Q: What is the target?

A: A bacterial protein containing a DUF433 domain, possibly just one domain of the whole.

Q: The target sequence is: MRRATSNAYNKLIKLAFEEQKLMFNNSSIISVSPDVMGGTPVFAGTRVPVQTLLDYLKAGESINDFLDGFPTVTREQVIAFLEEAGNNLVSMVA

The starting antibody Fv is: VH: QVQLQESGPGLVKPSETLSLTCTVSGGSITEKRSEWGWIRQPPGKGLEWIGSINQALTPSYNPSLKSRVTISVDTSKNQFSLKMNSMTAADTAVYYCARNFHSRYSDDSDETIQLFDYWGQGTLVTVSS VL: QSALTQPPSVSGAPGQRVAISCTGSSANVGAGYGVHWYQQLPRTAPKLLIYGNDKRPSGVPDRFSGSQSGTSASLVITGLQPEDEADYFCQSFDNNLLVDVFGTGTKVTVL

Predicted complex (target, then binder):
């Protein structure tokens, strides 16, 4: 029964998810490097963490308010990040 | 007008920790589009960026110094601080605090500006045994 | 690149023109973040002189001008005056290392 080996299956899913994150690191949207800002994921070409956008949105702030405070980030980067994050989560359940 | 003033000891013994504070007046340390930075200048030499902290309290450090540097904020006092561990004679310098201002060239430009528009007076820190 | 390259010194007589080069890389000067220039008079803090390659803050005389092309930038002082004797630093953001990078500095001497 394949479901009796769920630990191996979960390990394979975790490895695929980590490989997808590494590919995402090289996009024009996000930059991650262990030698830069302690490996904190930032919007590419900026010192602004992706988590800062998430904190703004969770607090009820708009994308426009975020961009006004952090003008080194572009609207294109924010929109692309949100689309890719949503697509990745949707594809994981499909 | 934003004004910055460094304070802290002028003399530090080798291997000890430097602790400096920058007091900001005429503006809020949490204002938009601003980072708050530390820059040093050894006597007769150039400027070296140590690190900065943004209005969301995210610090950034020069990779060559990051293992011994901490920048923090006290919003209630409108101050930000530098701690630098394991000081040596090579760390003797004038230490400046400064505002790093972020903007864009124009409304539709993807190009951005990141500059230091307000500087403190500077404080000399001597590391001597 | 840990510092932007500037000549150590330049000199000119009063009224003359001097130019200061600032050479970096495609990750900094050539990356579109703008090059900024600071004047440091003796025993004082640096002061913003030029920003965004070629823009002057209020109060900076128009005899100071800047430009950027490729991976290099230039500060030009025309009508050189004795009070222009100072150190001049360029600065850029490096989008690979995510650091602020200063130039090595240029001493301007007025003869």
């Amino acid at each position: 029964m394949r479901r009796a080996t769920s630990n191996a299956y979960n390990k394979l899913i975790k490895l695929a998810f980590e490989e997808q994150k590494l590919m995402f690191n090289n996009s024009s949207i996000i930059s991650v490097s262990p030698d830069v800002m302690g490996g904190t994921p930032v919007f590419a070409g900026t010192r602004v963490p992706v988590q800062t956008l998430l904190d703004y949105l969770k607090a009820g702030e708009s994308i426009n308010d975020f961009l006004d405070g952090f003008p080194t980030v572009t609207r294109e980067q924010v929109i692309a990040f949100l689309e890719e994050a949503g697509n990745n989560l949707v594809s994981m359940v499909a | 007008q934003v004004q910055l003033q460094e304070s802290g000891p002028g003399l530090v013994k080798p291997s000890e920790t430097l602790s400096l504070t920058c007091t900001v007046s005429g503006g809020s340390i949490t204002e938009k589009r601003s980072e708050w930075g530390w820059i040093r200048q050894p006597p007769g030499k150039g400027l070296e960026w140590i690190g900065s902290i943004n209005q969301a309290l995210t610090p950034s450090y020069n990779p060559s110094l990051k293992s011994r540097v901490t920048i923090s904020v006290d919003t209630s006092k409108n101050q930000f601080s530098l701690k630098m561990n394991s000081m040596t004679a090579a760390d003797t310098a004038v230490y400046y605090c400064a505002r790093n201002f972020h903007s864009r060239y124009s409304d539709d430009s993807d190009e951005t500006i990141q500059l230091f528009d307000y500087w403190g007076q500077g404080t000399l820190v001597t590391v001597s045994s | 690149q840990s510092a932007l390259t500037q000549p150590p010194s330049v000199s000119g007589a009063p009224g003359q023109r001097v130019a200061i080069s600032c050479t970096g890389s495609s990750a900094n000067v050539g990356a579109g973040y703008g090059v900024h220039w600071y004047q440091q008079l003796p025993r004082t803090a640096p002061k913003l002189l030029i920003y965004g390659n070629d823009k002057r803050p209020s109060g900076v005389p128009d005899r100071f001008s800047g430009s950027q092309s490729g991976t290099s930038a230039s500060l030009v002082i025309t009508g050189l005056q004795p009070e222009d004797e100072a150190d001049y630093f360029c600065q850029s953001f490096d989008n690979n290392l995510l650091v602020d990078v200063f130039g090595t500095g240029t001493k301007v001497t007025v003869l």

Where is the site?

A: Mainly on the target's loops, around V36, G45 to P49 and F70 to T74, plus helical L67 to G69. HC and LC mark the antibody's heavy and light chains, each numbered sequentially; unprefixed residues are the target's. All structures and binding effects here are computed, not measured.

Q: LC G32, in CDR-L1, has no steady target contact. What does LC G32→R do?

A: The modelled interface improves, and this variant becomes the parent, the design that further mutations build on. The arginine hydrogen-bonds to the T72 backbone, probably helped by its long reach. LC Y33 also settles against T72, displacing HC T112 and HC Q114.

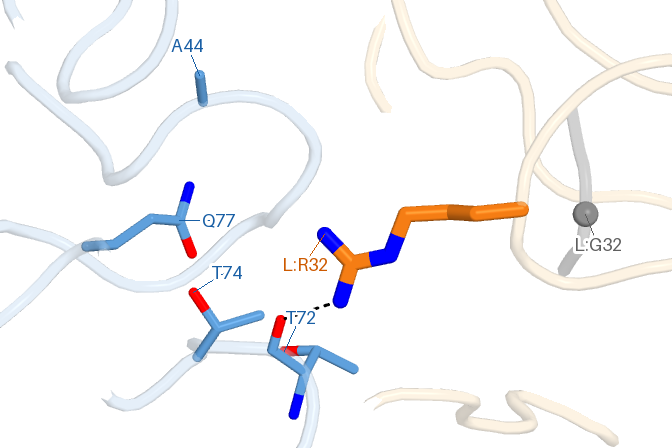
LC G32→R near T72, T74 and Q77, with the old side chain gray, the new orange and target residues blue. These views use one predicted model apiece and draw its polar contacts as dashes; the description keeps to bonds found in a majority of the models.

Q: LC L98, in CDR-L3, lies against V36, G45 and T46, its backbone hydrogen-bonded to R47. What about LC L98→R?

A: Predicted affinity falls sharply, and the parent stays. No reliable pose emerges. Plausibly, a long, charged side chain suits neither this hydrophobic contact nor the positive R47 nearby.

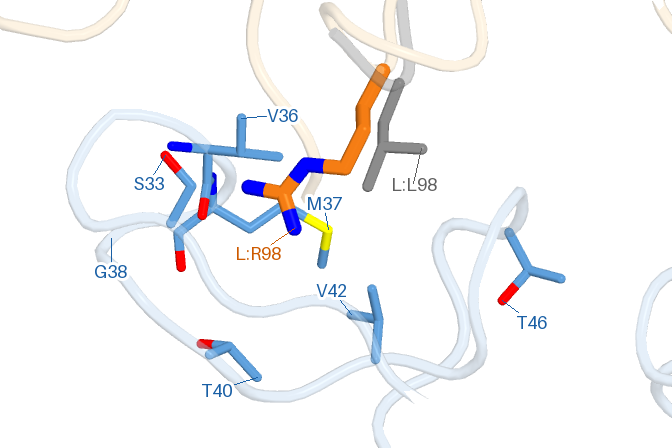
LC L98→R overlaid on the parent's pose, near V36, M37 and T46.

Q: HC S60, in CDR-H2, touches R47, and HC H102, in CDR-H3, touches P71 and T72. And HC S60→Q + HC H102→M?

A: Predicted binding is essentially unchanged, so neither is kept. The glutamine also reaches M37, and methionine retains the histidine's partners. Neighbouring residues gain contacts while HC W49 loses R47, perhaps an even trade.

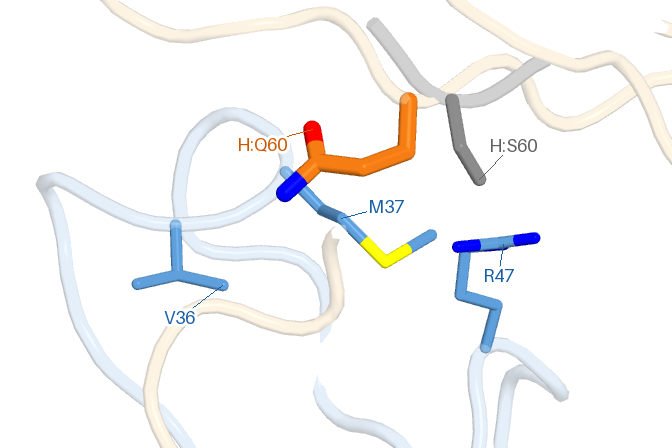
HC S60→Q beside V36, M37 and R47.

Q: HC T58 rests on P49, and LC F93 on R47. How does HC T58→L + LC F93→W fare?

A: It is far inferior by the score and is dropped. The complex cannot be modelled with confidence. Both replacements are larger, so crowding is possible, but neither can be singled out.

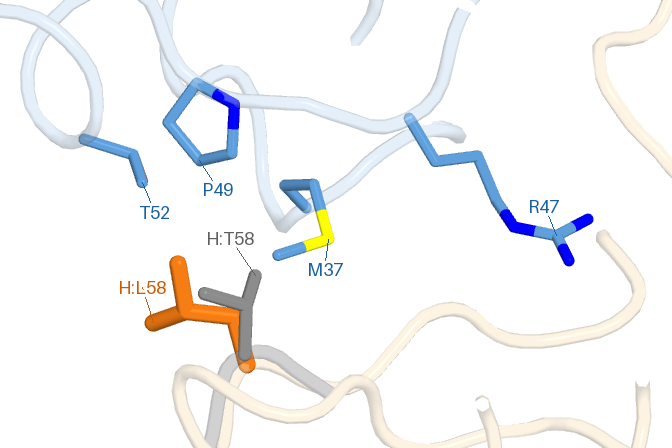
HC T58→L among M37, R47, P49 and T52.

Q: HC H102 contacts P71 and T72, while LC V99 only grazes R47. What comes of HC H102→Q + LC V99→I?

A: Predicted affinity rises, and both enter the parent. Each new residue touches what the old one did, so the contacts explain neither the gain nor which mutation supplies it.

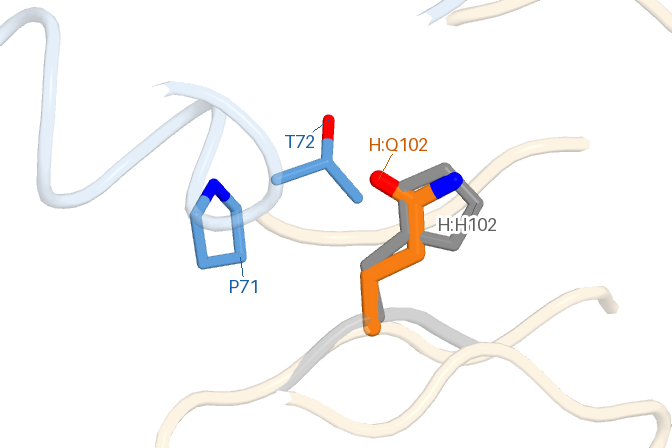
HC H102→Q beside P71 and T72.

Q: HC R33, in CDR-H1, salt-bridges D68, hydrogen-bonds to the D68 and G69 backbones, and leans on P71. What happens with HC R33→Y?

A: The modelled interface deteriorates, so arginine stays. Tyrosine still touches and hydrogen-bonds to D68 but cannot pair charges with it. Losing that bridge, along with several contacts at G69 and P71, probably accounts for the decline.

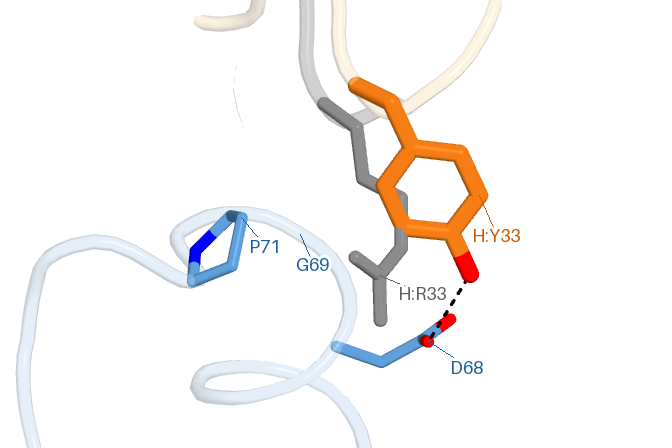
HC R33→Y with D68, G69 and P71.

Q: HC S103 brushes P71; HC R104 lies against L67 and P71 and hydrogen-bonds to the L67, P71 and V73 backbones. What about HC S103→Y + HC R104→F?

A: Predicted binding is reduced, and the pair is discarded. The tyrosine finds no steady partner, phenylalanine keeps only P71, and LC Y33 loses G45 and T72. Two added rings may unsettle CDR-H3 and its neighbours, though their effects cannot be separated.

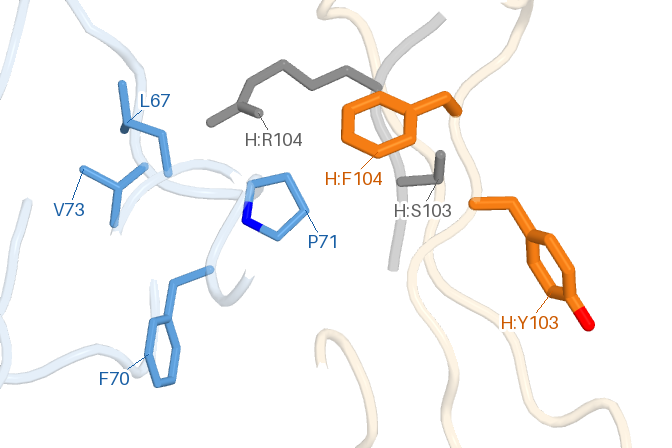
HC S103→Y + HC R104→F near L67, F70, P71 and V73.

Q: HC D110 touches T74 and sits near the similarly charged E76. And HC D110→S?

A: The variant is about level by the score and is not adopted. Serine makes no lasting contact, so relief from repulsion may offset the lost packing, or both may matter little.

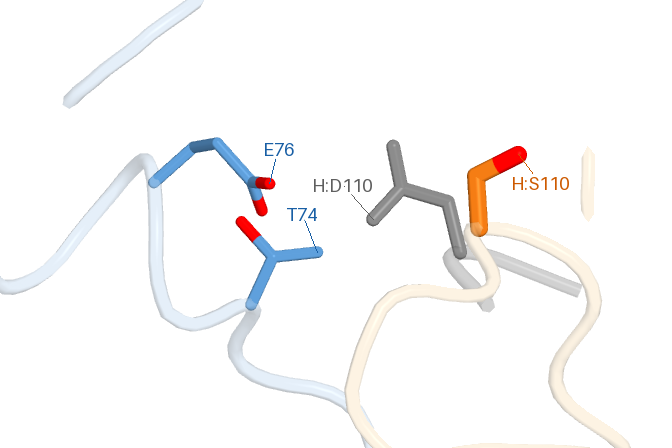
HC D110→S near T74 and E76.

Q: HC K32 salt-bridges D68 and touches G69. What does HC K32→L do?

A: Predicted affinity falls, and lysine is retained. Leucine keeps the G69 contact but loses the bridge, again suggesting that D68 favors positive partners.

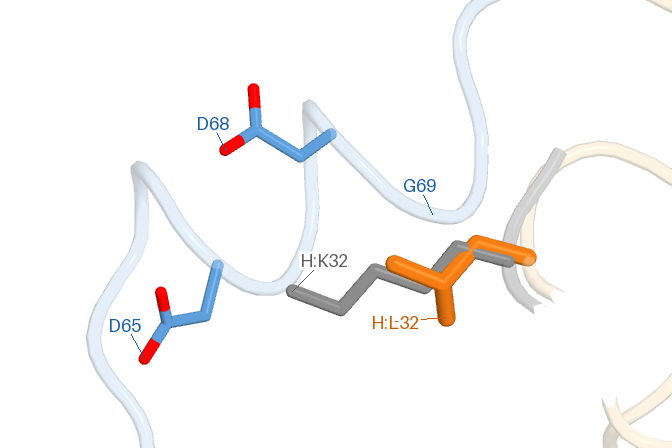
HC K32→L near D65, D68 and G69.

Q: HC T112 has only a glancing contact with P71, as LC N95 does with G45. How about HC T112→V + LC N95→T?

A: This variant is superior by the score and becomes the parent. Valine packs against T72, and threonine against G45. These compact, branched, less polar side chains may fit more snugly, though the credit cannot be divided.

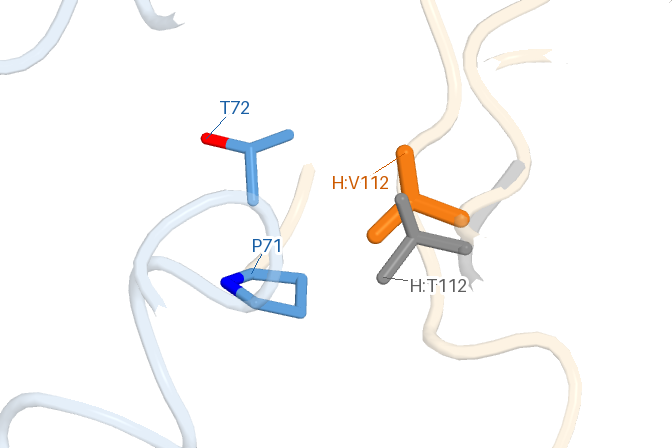
HC T112→V beside P71 and T72.

Q: HC N54 skims F70, and HC N100 skims R47. What follows from HC N54→L + HC N100→W?

A: The modelled interface deteriorates, and both are left behind. Leucine packs against F70, tryptophan still hardly reaches R47, and contacts appear elsewhere with D35 and P71. These gains do not explain the decline.

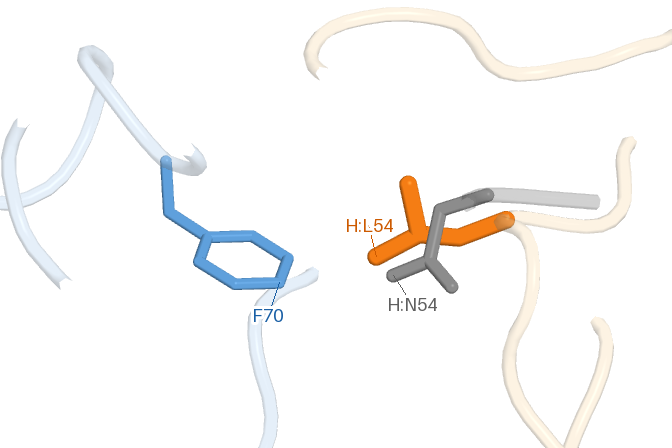
HC N54→L beside F70.

Q: HC S52 is just within reach of R47, and LC F93 lies against it. And HC S52→I + LC F93→Y?

A: Predicted binding is reduced, so the parent stands. Both new residues pack against R47, but it loses its HC W49 contact and its hydrogen bond to the LC L98 backbone. Extra bulk may be nudging it out of place.

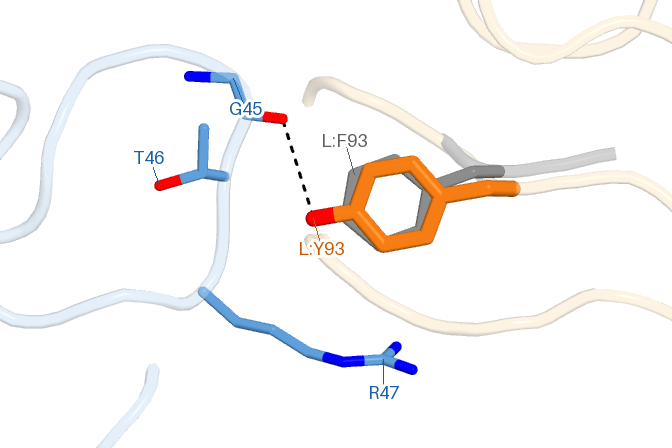
LC F93→Y near G45, T46 and R47.

Q: In the current parent, HC R104 hydrogen-bonds to the L67 and V73 backbones and touches P71. What about HC R104→A?

A: Predicted affinity holds roughly steady, and the mutation is not kept. Alanine loses both bonds and scarcely meets P71. Those bonds apparently add little, so their loss alone is unlikely to explain the earlier aromatic pair's result.

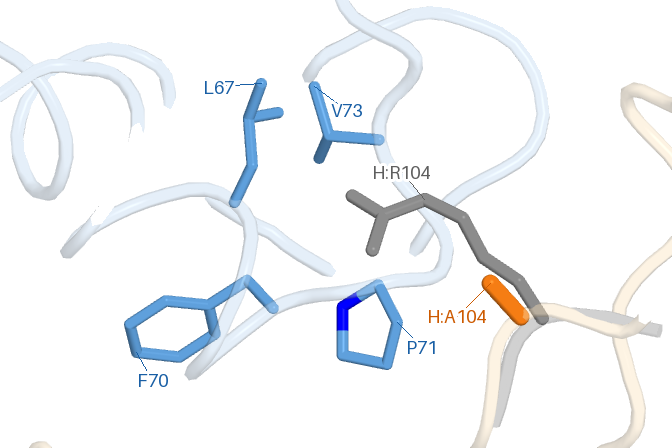
HC R104→A near L67, P71 and V73.

Q: HC Q55 hydrogen-bonds to the G69 backbone and rests on F70. What does HC Q55→H do?

A: The modelled interface is about as good, and glutamine stays. Histidine preserves both interactions and adds packing on G69, so either side chain seems able to do the job.

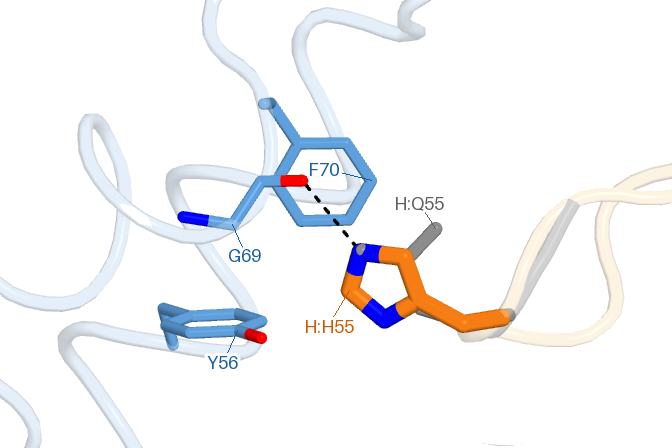
HC Q55→H near Y56, G69 and F70.

Q: HC R104 has its two backbone bonds and its P71 contact. How does HC R104→K fare?

A: Predicted binding is effectively unchanged, leaving the parent in place. Lysine touches P71 without either bond, further suggesting that they are dispensable.

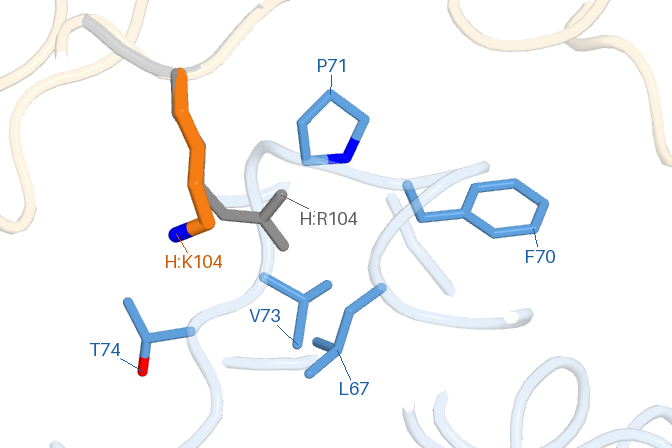
HC R104→K near L67, P71 and V73.

Q: Which design is best overall?

A: The one carrying LC G32→R + HC H102→Q + LC V99→I + HC T112→V + LC N95→T. It is far superior to the start by the score, with a confidently modelled interface.

Its sequence is: VH: QVQLQESGPGLVKPSETLSLTCTVSGGSITEKRSEWGWIRQPPGKGLEWIGSINQALTPSYNPSLKSRVTISVDTSKNQFSLKMNSMTAADTAVYYCARNFQSRYSDDSDEVIQLFDYWGQGTLVTVSS VL: QSALTQPPSVSGAPGQRVAISCTGSSANVGARYGVHWYQQLPRTAPKLLIYGNDKRPSGVPDRFSGSQSGTSASLVITGLQPEDEADYFCQSFDTNLLIDVFGTGTKVTVL

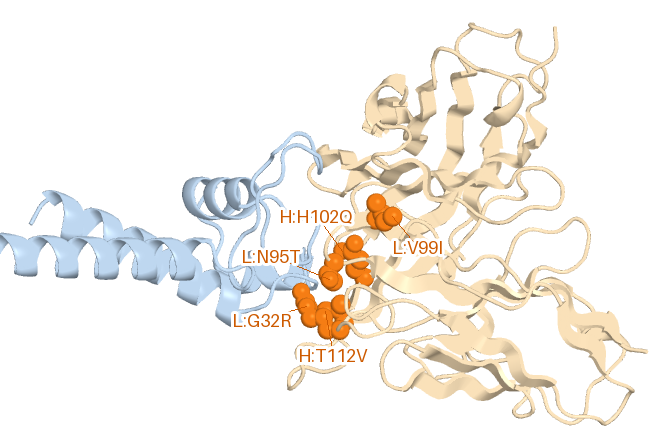
The final complex, target pale blue and binder pale orange, with side chains that differ from the start as orange spheres.

Q: What does this target want from a binder?

A: The predictions favor positive side chains at HC 32 and HC 33, facing D68, and leucine at LC 98, against V36, G45 and T46. R47 sits between acidic HC E35 and LC D100 and aromatic HC W49 and LC F93, though only the last was varied. Around T72, they favor arginine at LC 32 for a backbone hydrogen bond. Glutamine at HC 102 with isoleucine at LC 99, and valine at HC 112 with threonine at LC 95, are supported only as pairs. HC 55, HC 104 and HC 110 tolerate some change.

They disfavor neutralizing the partners of D68, placing arginine at LC 98, and, judging from paired mutations, adding bulky hydrophobic side chains close around R47 or two aromatics at HC 103 and HC 104.